The target is a PF11155 domain protein from Clostridium.

Target sequence: MQYYYGEQNIYRALDEAEFWKNQEAEHTTVIILTTPGLEQEYVDKLHQFELEFRRLHSELVLLIESVTRSKFALTRDLKAGMISLIKECIQSSQMFVIFLQELLQNSSAVRNSQPSQTVINHIIRESQYFIGIDQLILS

Starting minibinder sequence: MTSLERLEKLIEAFKENFPEDYARLDPDVGAEGILKFLSDDDLSVMEATASSDDPGDRAIFHFLFMTAYAAAKLEWLANQ

All structures and binding outcomes described here came from computational prediction, not from measurement.

## Step 1: L64→F and A68→P

The first step paired L64→F with A68→P in the binder's fifth helix. L64 rested against target H122, while A68 only grazed target H122 and E126. With these substitutions, the binder's predicted hold on the target loosened sharply.

F64 reached target T118, V119 and H122, and P68 met H122, but binder T67 lost its contacts with H122 and E126, including a hydrogen bond to the latter. Proline lacks the backbone NH that a helix needs and may have distorted this stretch, although the pairing left the cause open. The starting design was kept.

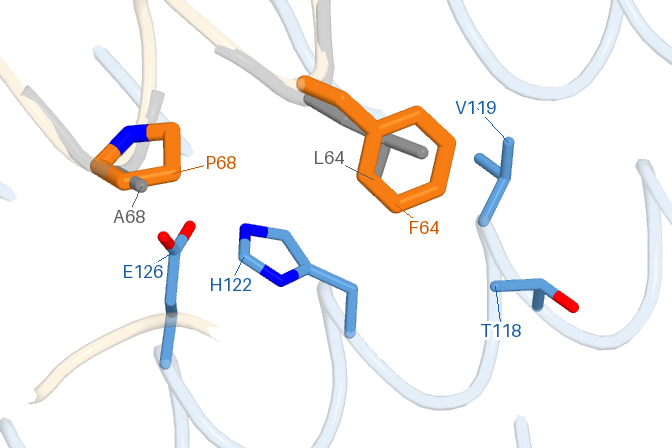
L64→F and A68→P near target T118, V119, H122 and E126, with old side chains gray, new ones orange and target residues blue. In every panel, a dashed line is a polar contact in that particular model; the description keeps to bonds found in a majority of the models.

## Step 2: D41→E

D41→E lengthened an acidic side chain in the binder's fourth helix that had only brushed target T118. Predicted affinity following this substitution turned out far lower.

E41 lay against T118 and formed hydrogen bonds to both it and target Q114. These added contacts did not explain the loss, and the substitution was dropped.

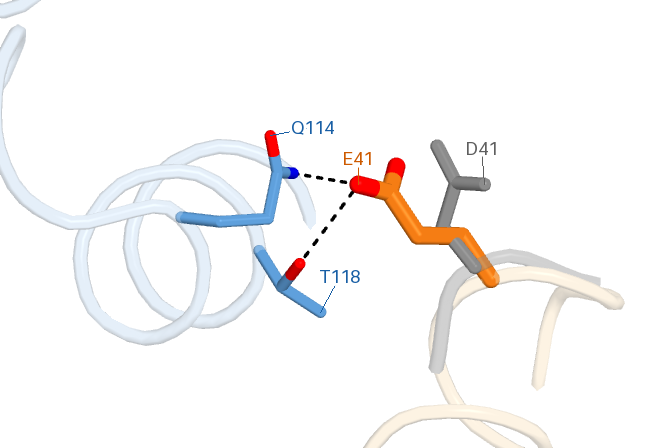
D41→E beside target Q114 and T118.

## Step 3: A68→D

A68→D placed a charge where the binder's small alanine had skimmed target H122 and E126. When it came to this substitution, modelled binding got much worse.

D68 gained a hydrogen bond to H122 but sat close to the negative charge of E126. Repulsion, together with the extra bulk in a confined spot, probably outweighed the new bond. Alanine stayed.

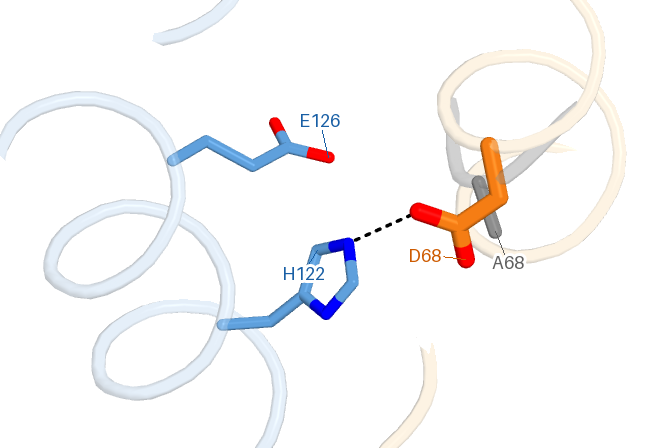
A68→D beside target H122 and E126.

## Step 4: D42→Q

In the binder's fourth helix, D42 lay against target H122, hydrogen-bonded to it and formed a salt bridge with target R125. With D42→Q, the computed hold on the target loosened.

The binder adopted a different pose, in which Q42 found no lasting partner. Glutamine is longer than aspartate and cannot form a salt bridge, so the result suggested that the short acid helped fix the binder's position. D42 was retained.

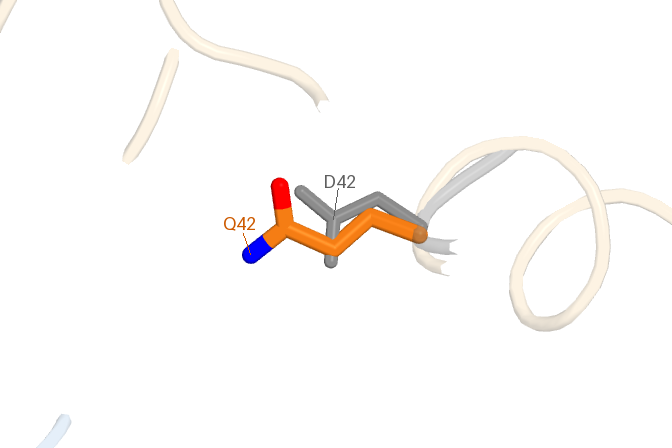
D42→Q with the old binder laid onto the new pose, where no target residue is close enough to be drawn.

## Step 5: L64→I and E75→P

This step combined L64→I and E75→P in the fifth helix, where L64 touched target H122 and E75 hydrogen-bonded to target Y129. Expected affinity turned out far lower.

The binder could no longer be placed reliably on the target. Proline removed the hydrogen-bonding side chain and probably strained the helix, while isoleucine, branched close to the backbone, suits helices less well than leucine. Their effects could not be separated, and neither was kept.

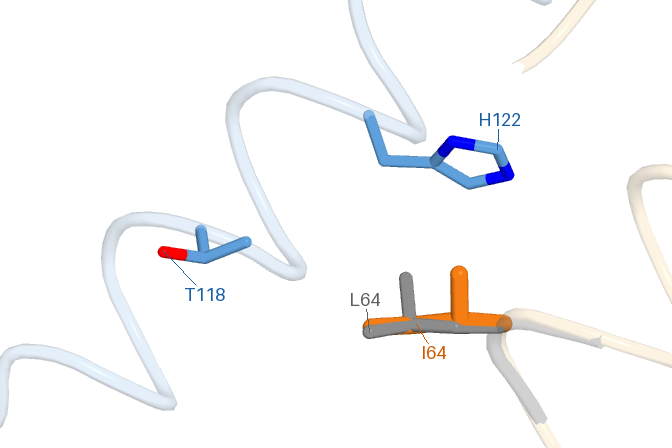
L64→I near target T118 and H122.

## Step 6: A68→I

A68→I put a bulky, uncharged side chain in place of the alanine at the edge of target H122 and E126. Here, predicted binding got much worse.

No dependable bound arrangement emerged. Designs with proline, aspartate and isoleucine at this position had now all fared badly, which suggested that it had room for little more than a methyl group. The starting design remained the best design so far.

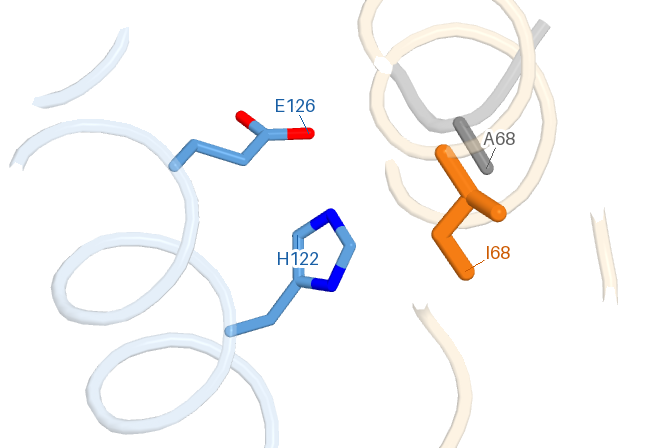
A68→I near target H122 and E126.

## Step 7: A70→L and L77→E

A70→L and L77→E were made together in the fifth helix. A70 sat against target F19, and L77 made only glancing contact with target Y4. With the pair, the binder's predicted hold tightened.

L70 kept the contact with F19, while E77 made no persistent contact with the target. Leucine may have covered more of the aromatic ring, and glutamate may have suited a largely exposed position, but neither was tested alone. Both were carried forward.

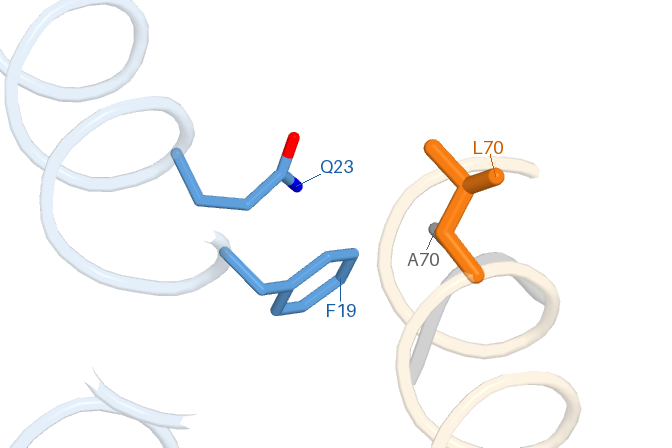
A70→L beside target F19 and Q23.

## Step 8: S39→A and D42→N

S39, in a binder loop, hydrogen-bonded to target R125, and D42 engaged both R125 and target H122. Computed affinity following S39→A and D42→N turned out far lower.

The prediction did not settle on a trustworthy complex. Asparagine is about the size of aspartate but neutral, and alanine lacks serine's hydroxyl, so the likely cause was the removal of both the charge and the hydroxyl that held R125. Both substitutions were discarded.

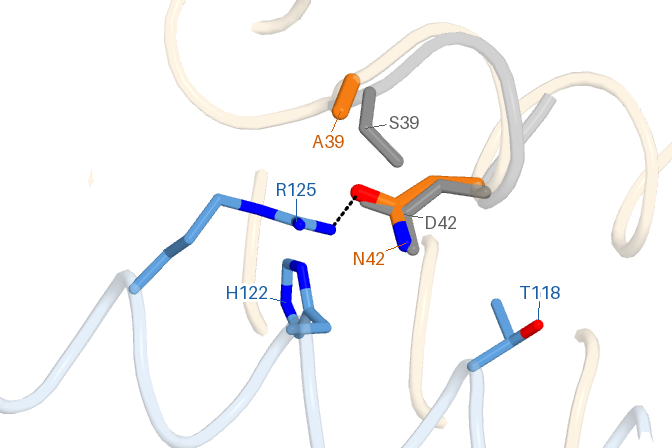
D42→N and S39→A near target T118, H122 and R125.

## Step 9: G56→R

G56→R added a long side chain early in the fifth helix, where glycine had made no consistent contact with the target. When it came to this substitution, modelled binding got better.

R56 lay across target T34 and P36 without forming a salt bridge. The gain probably came from its hydrocarbon stem covering unused surface, perhaps helped by arginine's greater preference for helices. This became the best design so far.

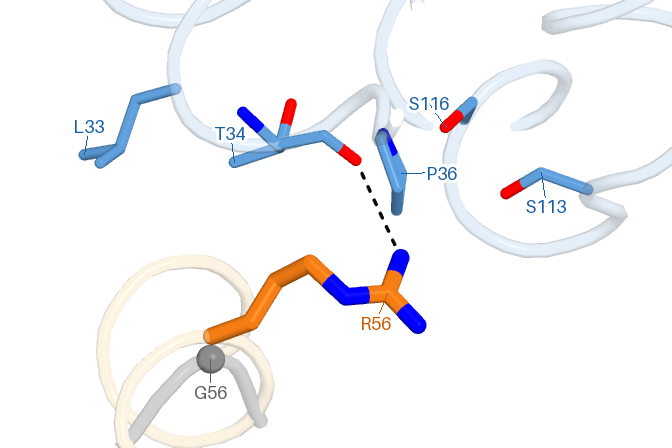
G56→R among target L33, T34, P36, S113 and S116.

## Step 10: L74→K

Later in the same helix, L74 rested on target E16 and F19. With L74→K, the predicted hold on the target tightened.

K74 preserved both contacts and also reached target D15, forming a salt bridge, although binder F63 lost touch with target H122. Lysine appeared to suit this mixed surface, offering a nonpolar stem to the aromatic ring and a positive tip to the acidic patch. It was carried forward.

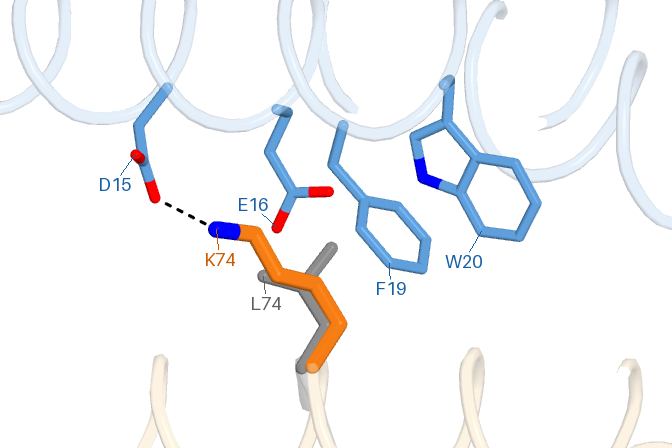
L74→K beside target D15, E16, F19 and W20.

## Step 11: A78→W

Near the binder's C-terminus, A78 now made only faint contact with target Y3, R12 and E16. Expected affinity following A78→W was essentially unchanged.

W78 leaned against target R12 and D15 and hydrogen-bonded to D15. At this exposed edge, contacts may have been worth little more than the water they displaced. Alanine was kept.

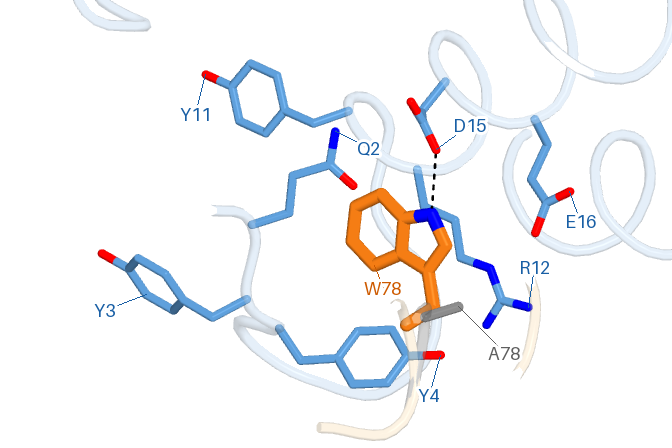
A78→W among target Q2, Y3, Y4, Y11, R12, D15 and E16.

## Step 12: K74→P

K74→P replaced the binder lysine that spanned target D15, E16 and F19. In this case, computed binding got much worse.

P74 kept none of those contacts, including the salt bridge to D15. Proline was presumably too short to reach the patch and may also have bent the helix. K74 stayed.

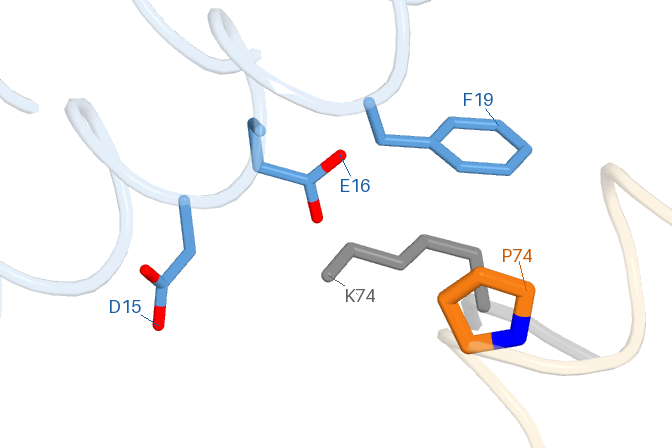
K74→P near target D15, E16 and F19.

## Step 13: F37→M and V45→P

F37, in the binder's third helix, touched target Y129 and formed a backbone hydrogen bond to target H122. V45, in the fourth, sat against target P115 and T118. With F37→M and V45→P, the modelled hold loosened greatly.

M37 only skimmed H122 and Y129, and P45 retained just T118. Binder I60 gained contact with P115 and binder F63 with H122, while binder T67 lost a hydrogen bond it had been making to target H27. Either the missing aromatic ring or the helical proline could have shifted the fit. Neither substitution was adopted.

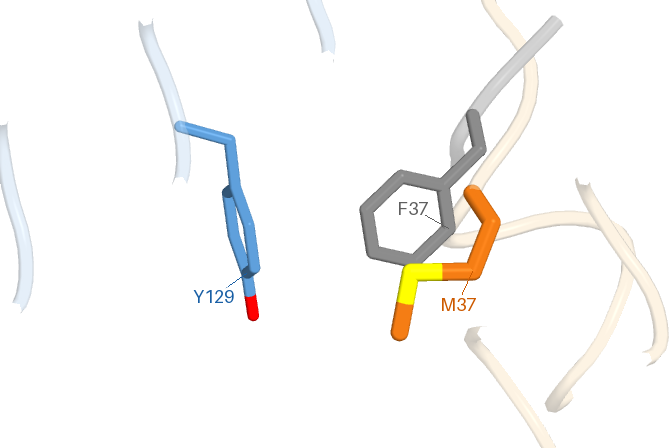
F37→M near target Y129.

## Step 14: R56→M

R56→M exchanged the binder arginine lying on target T34 and P36 for a long, neutral side chain. Predicted affinity turned out about the same.

M56 covered both residues and also touched target L33. That methionine could stand in for arginine suggested that reach and nonpolar contact mattered more here than charge. The best design so far kept R56.

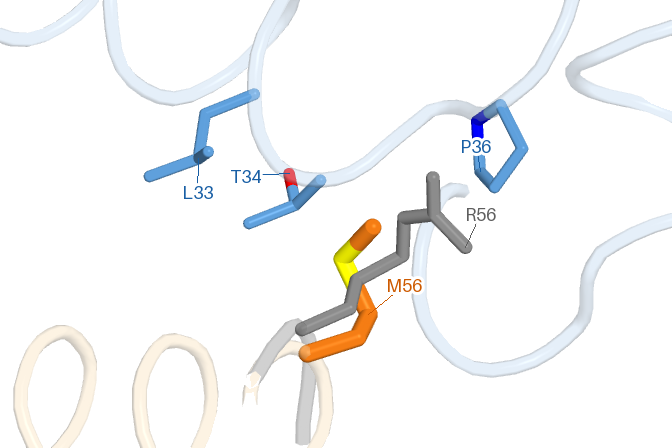
R56→M beside target L33, T34 and P36.

## Step 15: K74→R

K74→R preserved the positive charge of the binder residue that touched target D15, E16 and F19 and formed a salt bridge with D15. As for modelled binding, it stayed roughly where it was.

R74 still lay against E16 and F19, but its salt bridge was to E16. It also hydrogen-bonded to target Y5 and approached the like charge of target R12. These gains and costs may have balanced, with either acid serving as a partner. Lysine was retained.

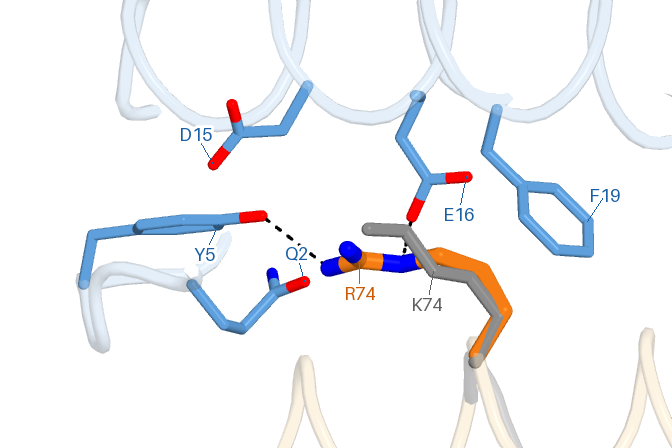
K74→R among target Q2, Y5, D15, E16 and F19.

## Step 16: S39→I and A71→N

Binder S39 hydrogen-bonded to target R125, while A71, in the fifth helix, sat against target W20. With S39→I and A71→N, the expected hold on the target loosened.

I39 touched R125 but could not hydrogen-bond through its side chain. N71 stayed against W20 and added a hydrogen bond to target E126. Elsewhere, hydrogen bonds from binder F37, T67 and E75 to target H122, H27 and Y129, respectively, disappeared. One or both larger side chains had probably nudged the binder out of register, and the pair was dropped.

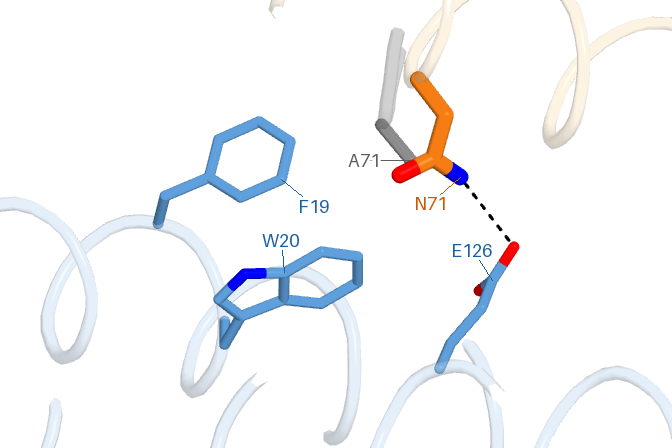
A71→N near target F19, W20 and E126.

## Step 17: D42→M and A78→F

D42→M replaced the binder acid that engaged target H122 and R125, and A78→F enlarged a residue at the fringe of target Y3, R12 and E16. Computed affinity following these substitutions turned out far lower.

M42 touched target T118 and H122 without aspartate's polar bonds, and F78 met R12. Binder F63 and T67 gained interactions with H122, but binder L64 lost that residue, and binder F37 lost both H122 and target Y129. Since a large aromatic had been tolerated at position 78, the missing aspartate was the likelier cause. Neither substitution was kept.

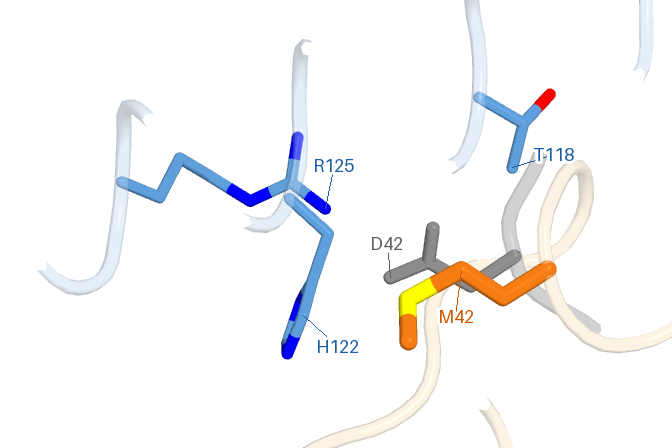
D42→M near target T118, H122 and R125.

## Step 18: L64→F

L64→F was made alone, enlarging the binder leucine that rested against target H122. When it came to this substitution, predicted binding stayed about where it was.

F64 contacted target T118, V119 and H122, and binder F63 regained H122, without clear benefit. This tolerance pointed to A68→P as the main problem in step 1, although the surrounding design had since changed. L64 stayed.

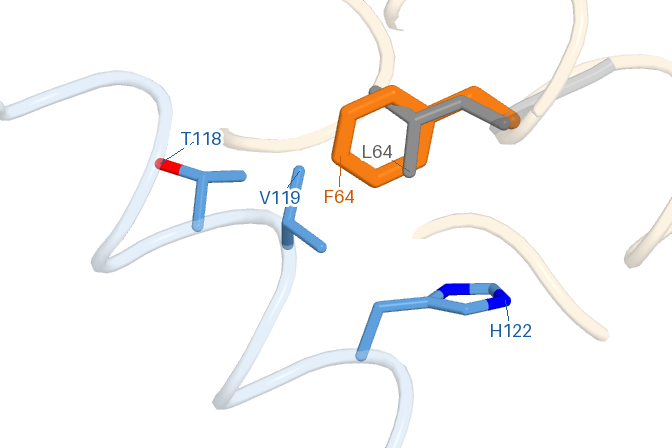
L64→F beside target T118, V119 and H122.

## The resulting design

The best design overall was the one reached in step 10, carrying G56→R, A70→L, L74→K and L77→E. Its interface was modelled with confidence, and it was predicted to bind far better than the starting design.

Final sequence: MTSLERLEKLIEAFKENFPEDYARLDPDVGAEGILKFLSDDDLSVMEATASSDDPRDRAIFHFLFMTAYLAAKKEWEANQ

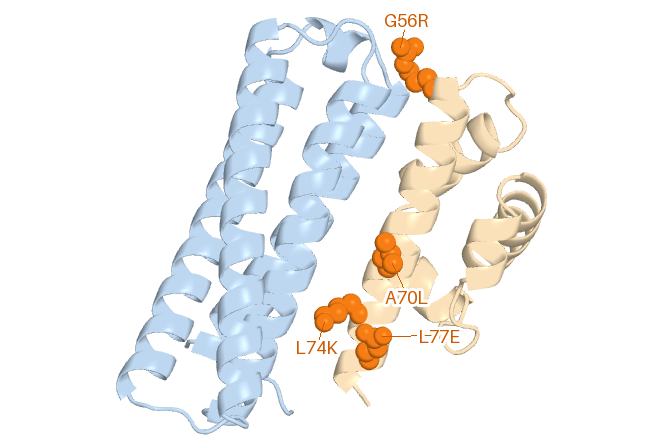
The whole final complex, with the target pale blue, the binder pale orange and side chains that differ from the start shown as orange spheres.

## What the target wanted

The predictions favored a polar anchor at target H122 and R125, supplied by the binder's short, acidic D42 and supported by the S39 hydroxyl and the F37 backbone. Beside it, the binder's F37 ring and V45 provided nonpolar contact with target Y129 and with target P115 and T118, respectively.

The binder's fifth helix carried most of the remaining interface. The predictions favored a long side chain, arginine or methionine, at position 56 over target T34 and P36, and a long, positive one at position 74 against target D15, E16 and F19. Between them, binder I60 and F63 covered the target surface around H27, V30, T34, V119 and I123, and either leucine or phenylalanine served at position 64. Binder L70 and A71 met target F19 and W20, while binder T67 and E75 supplied hydrogen bonds to target H27, E126 and Y129, though none of these four was tested alone.

The predictions disfavored removing the acid at binder position 42, lengthening D41, replacing A68 with anything larger or acidic, and placing proline in the interface helices. Extra bulk at position 78 brought no computed gain, and new contacts were no guarantee of tighter predicted binding, particularly when established ones were lost.